# Designing a minibinder for a bacterial Aha1-like protein

How can a small protein cover a surface where aromatic rings and aliphatic side chains lie close to acidic groups? Nonpolar groups tend to favor burial, while charged ones need water or a polar partner. This is the problem posed by a site on the target, a bacterial Activator of Hsp90 ATPase homologue 1/2-like C-terminal domain-containing protein.

Target sequence: MIKKEYHIFAPQTKVWDTLTNPKTIEAWGAVPAKMTDKKDFKFSLWGGSIHGTNLEVIPEKKLVREWYSDDDPETATKVTFTLTHKEGCTTLKLTHSGASSRNFDSIDKGWDDYYLGEIKKLLEKSN

Starting 90-residue minibinder: MEIIYSKEAETESGHILKAYAQPKPFNPSINLVNVGLYDPKKGIELNAVSVTAKSEEVAKKIIDYVAGEEITEETLPDKVNEKAKELNAQ

This is the structural model for those sequences.
Amino acid sequence: MIKKEYHIFAPQTKVWDTLTNPKTIEAWGAVPAKMTDKKDFKFSLWGGSIHGTNLEVIPEKKLVREWYSDDDPETATKVTFTLTHKEGCTTLKLTHSGASSRNFDSIDKGWDDYYLGEIKKLLEKSN
Amino acid sequence: MEIIYSKEAETESGHILKAYAQPKPFNPSINLVNVGLYDPKKGIELNAVSVTAKSEEVAKKIIDYVAGEEITEETLPDKVNEKAKELNAQ
């Protein structure tokens, strides 16, 4: 299981927006994006390179996604984001379960290099 | 984001085709080619597609092809997908 914890100096609503609003998602780099904050929505990131379904949505607190890569389209994985906020800092926690051992290291590094790291960079540029 | 190669072209309808290649997110040993068609008067994206390219050479060939084609909102996905399938199979 992959686990990440990011501390982002931004409001919880802004961090939530980077996970759910396609314009903000494209701003940090996942172009083209189809996304909403609705349960059961079939999302697409990087034109379907990453795709899946929103399984659980608790606004601004929790997002659970069924998660596929088009490189391994038969392997369903699960990604869970949770947000908490204290004193100007949002803590974004990620867990990713079901990744194959073959792809584990590239997926683990990819969260930092292409996703979470880019979100943090976007949000903290305007601070 | 690292851009390996890119081109822009204007279509006969005055739309802007933008194509670029990057390392594929979560699998950087291969490439992702992104192709979008934009309406600059409305400031909107009309359509977009992404395809995998097995090498930088294939990515460049896909981009050169689509930049040289007359692409519409309707034809964009099929033209890009079919060329990518052809070139990745070589």

The structures and binding effects described here are a prediction model's estimates, presumably sensible but never measured. Each candidate carries mutations in the binder and is compared with the template, meaning the best design so far.

## The central strands and the contact loop

Q: What follows from P to M at loop position 28, L to Y at position 32 in strand 3, and S to H at position 50 in strand 4?

A: Computed binding goes down sharply. In the template, P28 grazes target Y114, L32 rests on target W46, and S50 lies against target G47. The candidate cannot be placed reliably on the target. Larger side chains may crowd the interface, but no single mutation can be blamed.

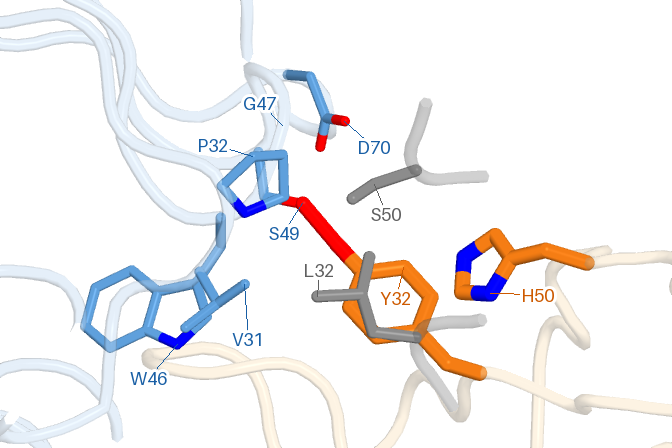
L to Y at position 32 and S to H at position 50, with old side chains gray, new ones orange, and target residues, including W46 and G47, blue. Dashes in these pictures mark polar contacts in a single prediction; only those that persist from model to model count as bonds in the text.

Q: How does K to R at loop position 24 fare?

A: This candidate is expected to be a much weaker binder. K24 forms salt bridges with target D70 and D71, whereas arginine yields no dependable complex. Both are positively charged, so side-chain shape probably matters too.

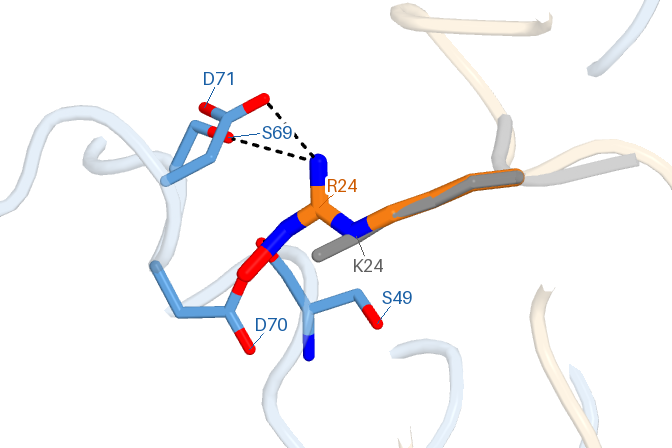
K to R at position 24, near target D70 and D71.

Q: What does N to V at position 34, in strand 3, do?

A: The predicted effect is strongly positive, and this candidate becomes the template. Asparagine only brushes target V31 and P32, while valine settles against V31, probably because its shape and nonpolar surface suit that patch. Elsewhere, binder M1 gains a backbone hydrogen bond to target E118, and binder K24 loses its packing against target D71 but keeps both salt bridges.

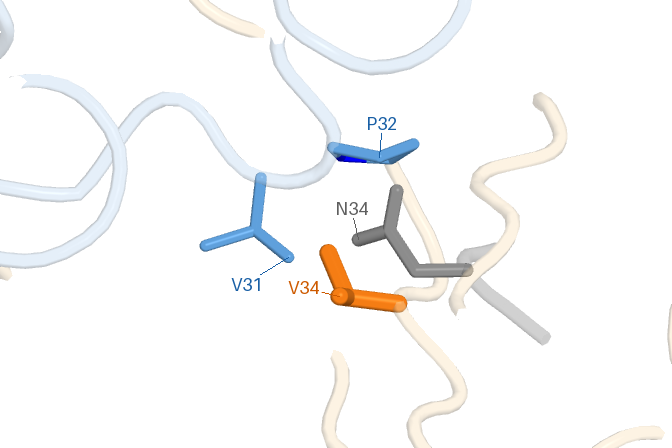
N to V at position 34, beside target V31 and P32.

## The aromatic pocket and its surroundings

Q: What happens with P to M at position 25 and F to L at position 26, both in the loop, plus V to Q at position 49 in strand 4?

A: The candidate is far inferior by the score. Binder F26 occupies a pocket of target W46, I50, W67, I107, G110, W111 and Y115, and its backbone hydrogen bonds to target S106. Leucine retains only I50 and I107. Binder M25 reaches part of the pocket, apparently without compensating, while position 49 still skims target P32.

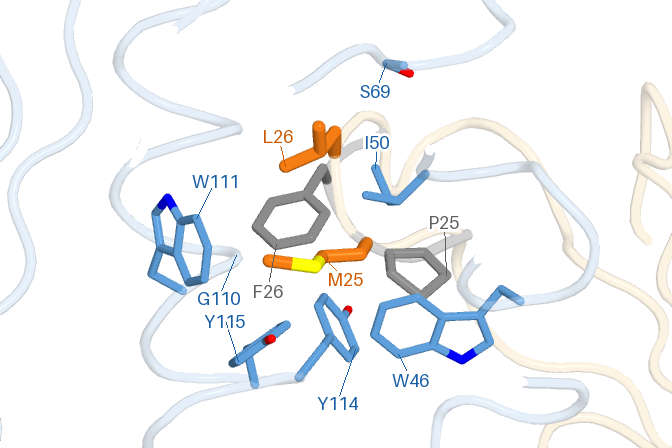
F to L at position 26 and P to M at position 25, with target W46, I50 and W111.

Q: Consider K to F at position 24, P to D at position 25, and E to F at position 45 in strand 4. What results?

A: Computed binding falls steeply. F24 gives up the salt bridges to lie against target W46 and Y114, where binder P25 had packed, and D25 makes a backbone hydrogen bond to Y114. F45 contacts target K23 and V31. Binder F26 and N27 lose their hydrogen bonds, suggesting that the new contacts come at the cost of the loop's fit.

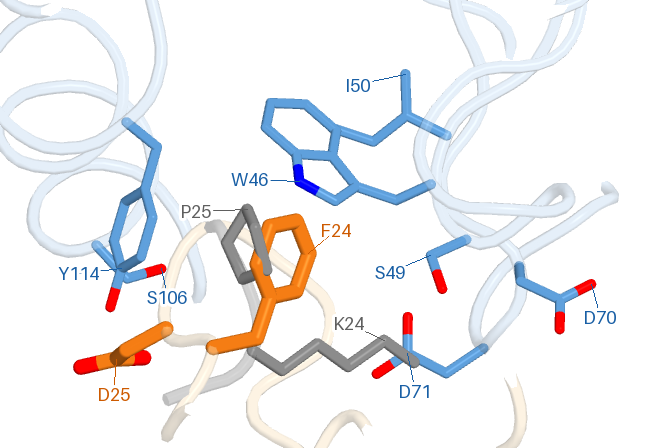
K to F at position 24 and P to D at position 25, with target W46, D70, D71 and Y114.

Q: What about F to M at position 26, E to G at position 45, and V to Y at position 49?

A: The predicted effect is strongly negative. Methionine keeps only target I107, G110 and W111, so an underfilled pocket is a plausible cause. Glycine removes a like-charge pairing with target E26, and Y49 hardly reaches target P32.

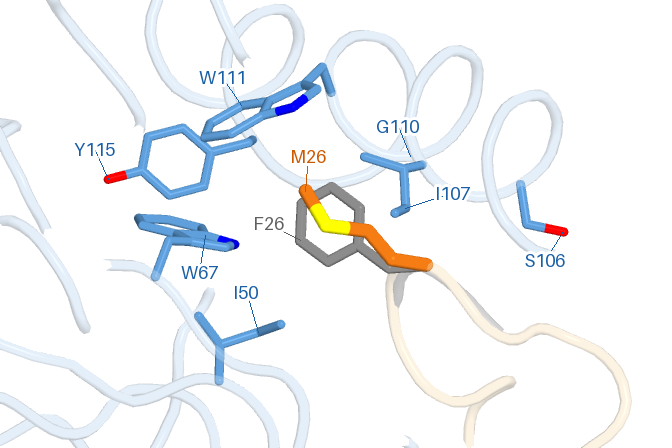
F to M at position 26, among target I107, G110 and W111.

Q: How do M to I at position 1, E to T at position 45, and S to A at position 50 perform together?

A: Computed binding is about unchanged, so the template stays. At the binder's N terminus, I1 leans on target Y114 and E118, while T45 has no lasting contact. A50 exchanges serine's hydrogen bond to the target V31 backbone for packing against target W46. These effects may be small or may cancel.

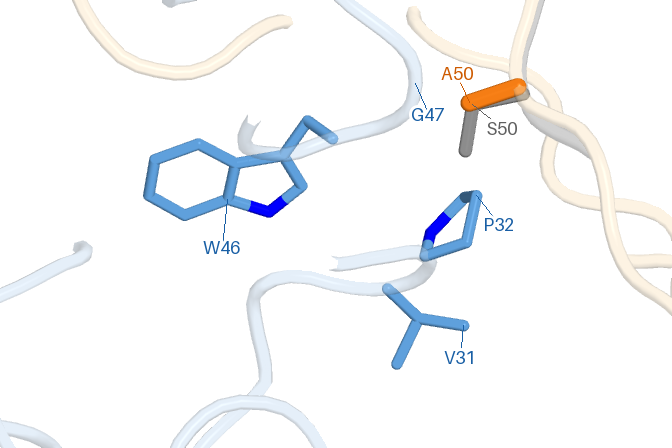
S to A at position 50, near target V31 and W46.

Q: What is the effect of P to W at position 23, in strand 2?

A: This candidate is expected to be a weaker binder. Proline sits against target Y114, which tryptophan scarcely touches despite its size. Proline's rigidity may also help position the adjoining loop.

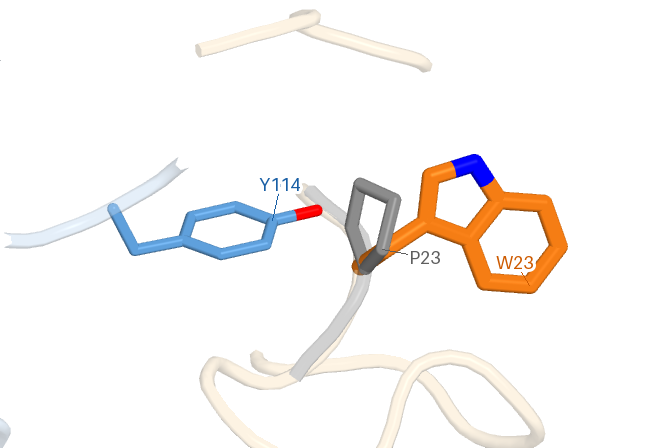
P to W at position 23, beside target Y114.

Q: What does F to E at position 26 do?

A: Computed binding drops heavily. Phenylalanine's broad pocket contacts give way to a complex that cannot be modelled with confidence. Burying a carboxylate among nonpolar groups is probably too costly.

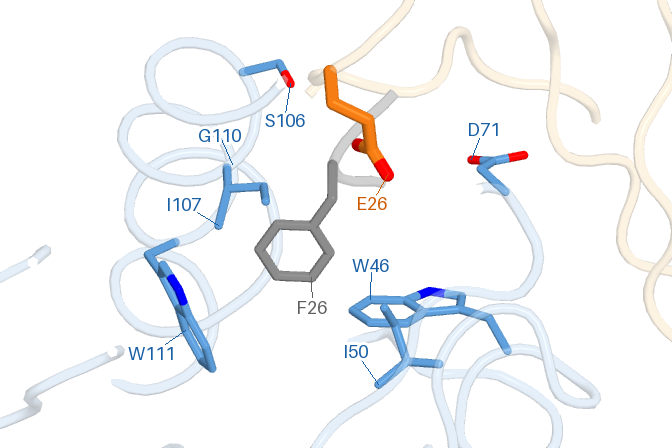
F to E at position 26, laid onto the template's pose, with target W46, I107 and W111.

Q: And F to Y at position 26?

A: It is far inferior by the score. Tyrosine keeps much of the pocket but loses target W67, Y115 and the hydrogen bond to S106. Among other changes, binder V34 moves from target V31 to P32. The pocket seems to accommodate the added hydroxyl poorly.

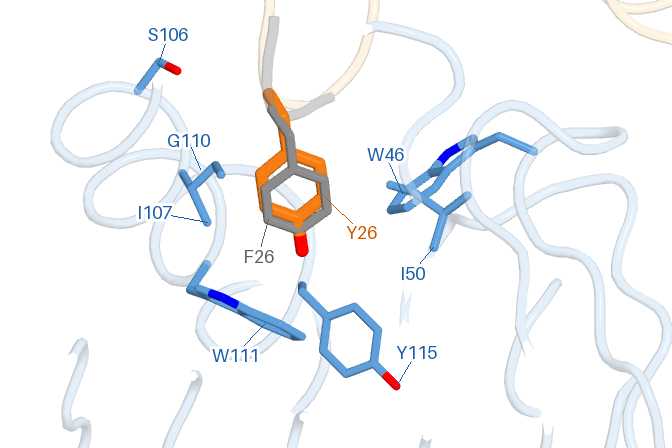
F to Y at position 26, with target W46, I50, W111 and Y115.

## The charged rim

Q: How does M to R at position 1 compare?

A: The predicted effect is neutral, and the mutation is not kept. Arginine retains the backbone hydrogen bond to target E118, adds a salt bridge to it, and hydrogen bonds to the backbone of target W28. Competition from water may leave these additions worth little.

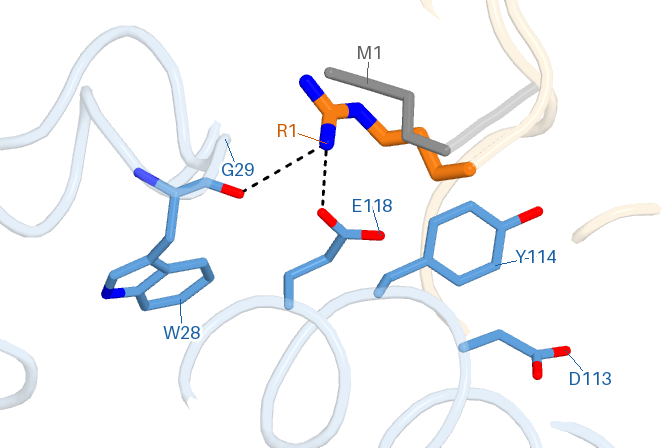
M to R at position 1, near target W28 and E118.

Q: What comes of E to R at position 45?

A: Computed binding holds roughly level, and the template keeps its glutamate. A like-charge pairing with target E26 becomes a salt bridge, so the contacts alone do not explain the lack of gain.

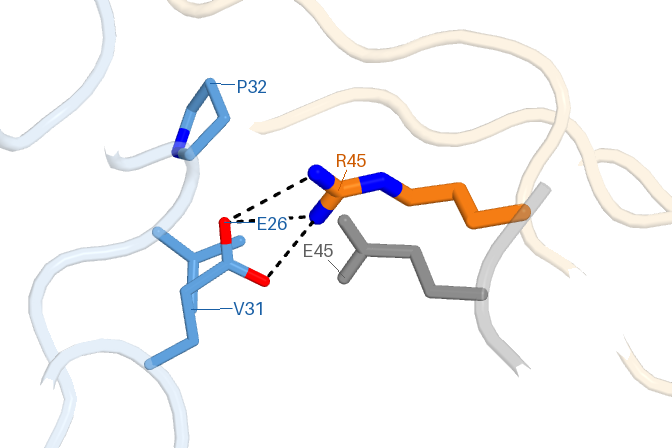
E to R at position 45, near target E26.

## The sheet face and neighboring loop

Q: What follows from P to M at position 25, L to M at position 32, and T to M at position 52 in strand 4?

A: A much weaker binder is expected. M25 adds contacts with target W111 and Y115, M32 stays on target W46, and M52 loses threonine's faint touch on target D70. Binder F26 meanwhile loses target W46 and Y115, suggesting that M25 competes for the pocket, although its effect is not isolated.

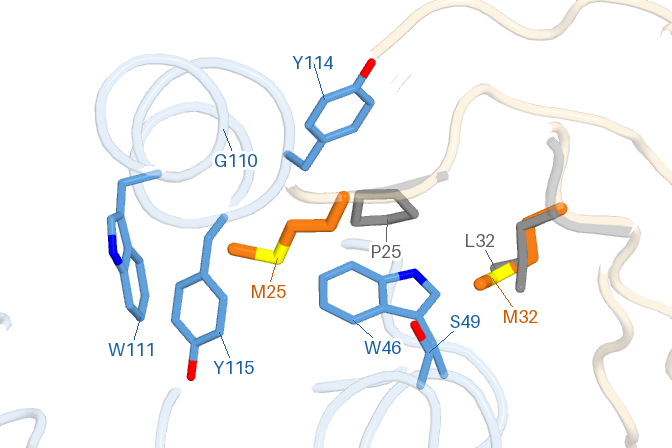
P to M at position 25 and L to M at position 32, with target W46, W111 and Y115.

Q: How does V to L at position 34 fare?

A: The predicted effect is large and negative. Leucine meets target W46 instead of V31, and binder K24 trades its salt bridge to target D71 for hydrogen bonds to target S49 and S69. One extra carbon may be enough to disturb how the binder sits.

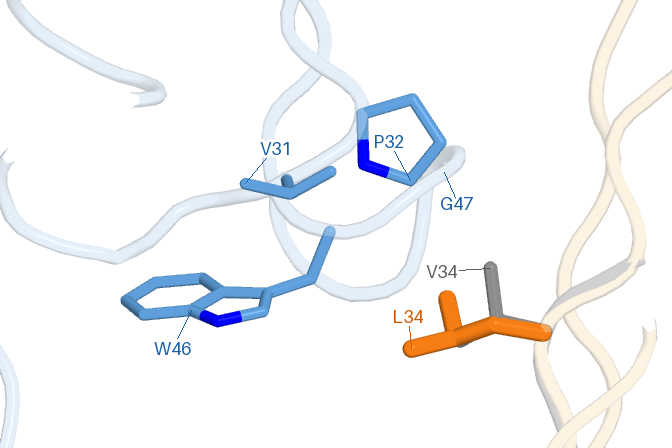
V to L at position 34, with the template laid onto the new pose, near target V31 and W46.

Q: And V to W at position 34?

A: Computed binding goes far down. Tryptophan rests on target P32 instead of V31, and binder M1 loses its hydrogen bond to target E118. Together with the leucine result, this suggests room for only a compact side chain.

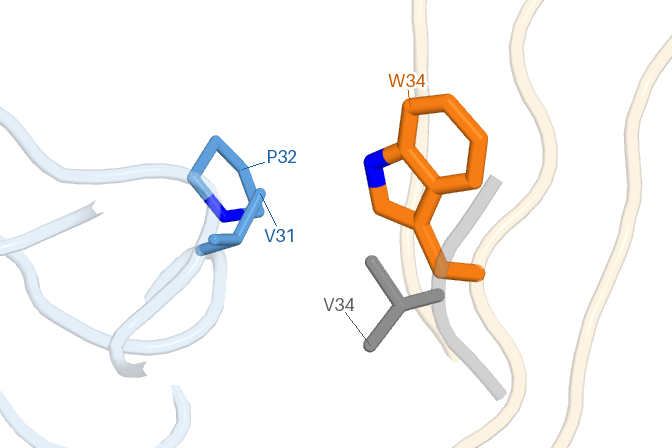
V to W at position 34, beside target V31 and P32.

Q: What happens with Y to I at position 20 in strand 2, P to F at position 23, and K to H at position 24?

A: By the score, this candidate is greatly inferior. Neither I20 nor F23 holds a steady contact, so proline's packing against target Y114 is gone. H24 replaces the salt bridges with hydrogen bonds to target S69 and D70. The binder shifts, and its F26 loses target W46 and Y115. Any of these losses could contribute.

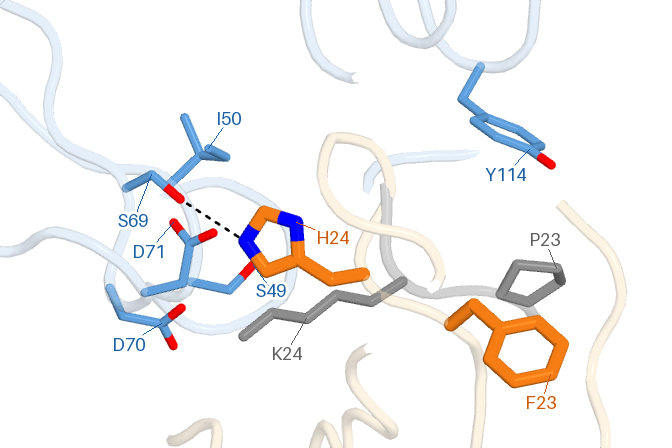
K to H at position 24 and P to F at position 23, with target S69, D70, D71 and Y114.

Q: What results from I to L at loop position 30, V to A at position 49, and S to A at position 50?

A: Computed binding goes up, and all three mutations enter the template. A50 trades the hydrogen bond to target V31 for packing against target W46, and binder K24 regains its packing against target D71. Positions 30 and 49 still only graze target D71 and P32, respectively. The alanine contact may help, but it also appears in an earlier neutral combination and cannot take sole credit.

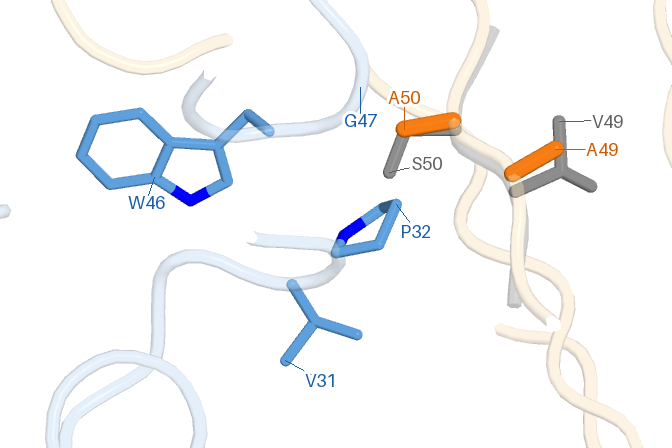
S to A at position 50 and V to A at position 49, near target P32 and W46.

Q: What does G to A at position 36, in strand 3, do?

A: The candidate is about equal by the score, so the template stands. Neither residue makes a persistent contact with the target, which probably explains why the methyl group matters little.

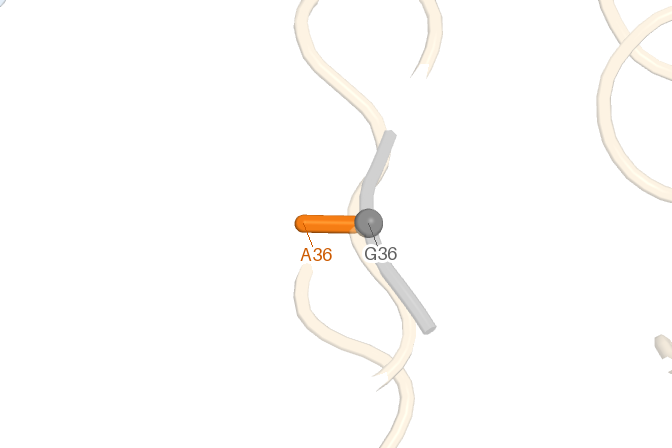
G to A at position 36, with no target residue close enough to be drawn.

## What the target favors

The best design combines N to V at position 34, I to L at position 30, V to A at position 49, and S to A at position 50. Its interface is modelled with confidence, and it is expected to be a much stronger binder than the start.

Final sequence: MEIIYSKEAETESGHILKAYAQPKPFNPSLNLVVVGLYDPKKGIELNAAAVTAKSEEVAKKIIDYVAGEEITEETLPDKVNEKAKELNAQ

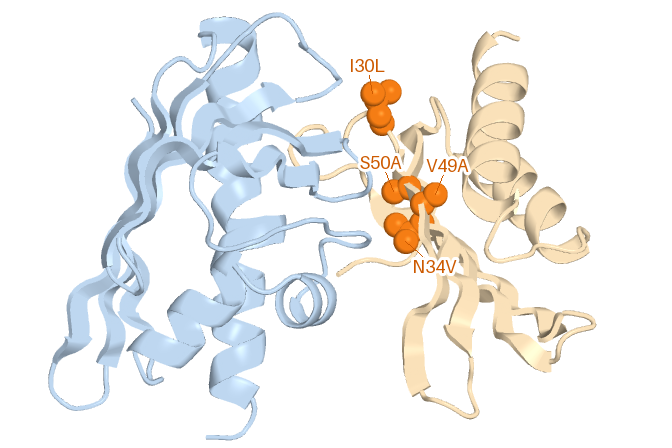
The whole final complex, with the target pale blue, the binder pale orange, and side chains that differ from the start as orange spheres.

The predictions favor a binder loop that places phenylalanine at position 26 in the aromatic pocket and lysine at position 24 beside target D70 and D71. Around them, binder P23 and P25 lie against target Y114, and binder N27 hydrogen bonds to target D71. On the sheet, they favor nonpolar side chains of modest size: V34 against target V31, A48 against target P32, and L32 and A50 against target W46. Support is most direct for positions 23, 24, 26 and 34, where single mutations isolate the effect.

New salt bridges from binder positions 1 and 45 bring no clear predicted benefit. The predictions argue against tryptophan at position 23, arginine at position 24, a charge or hydroxyl at position 26, and asparagine or side chains larger than valine at position 34.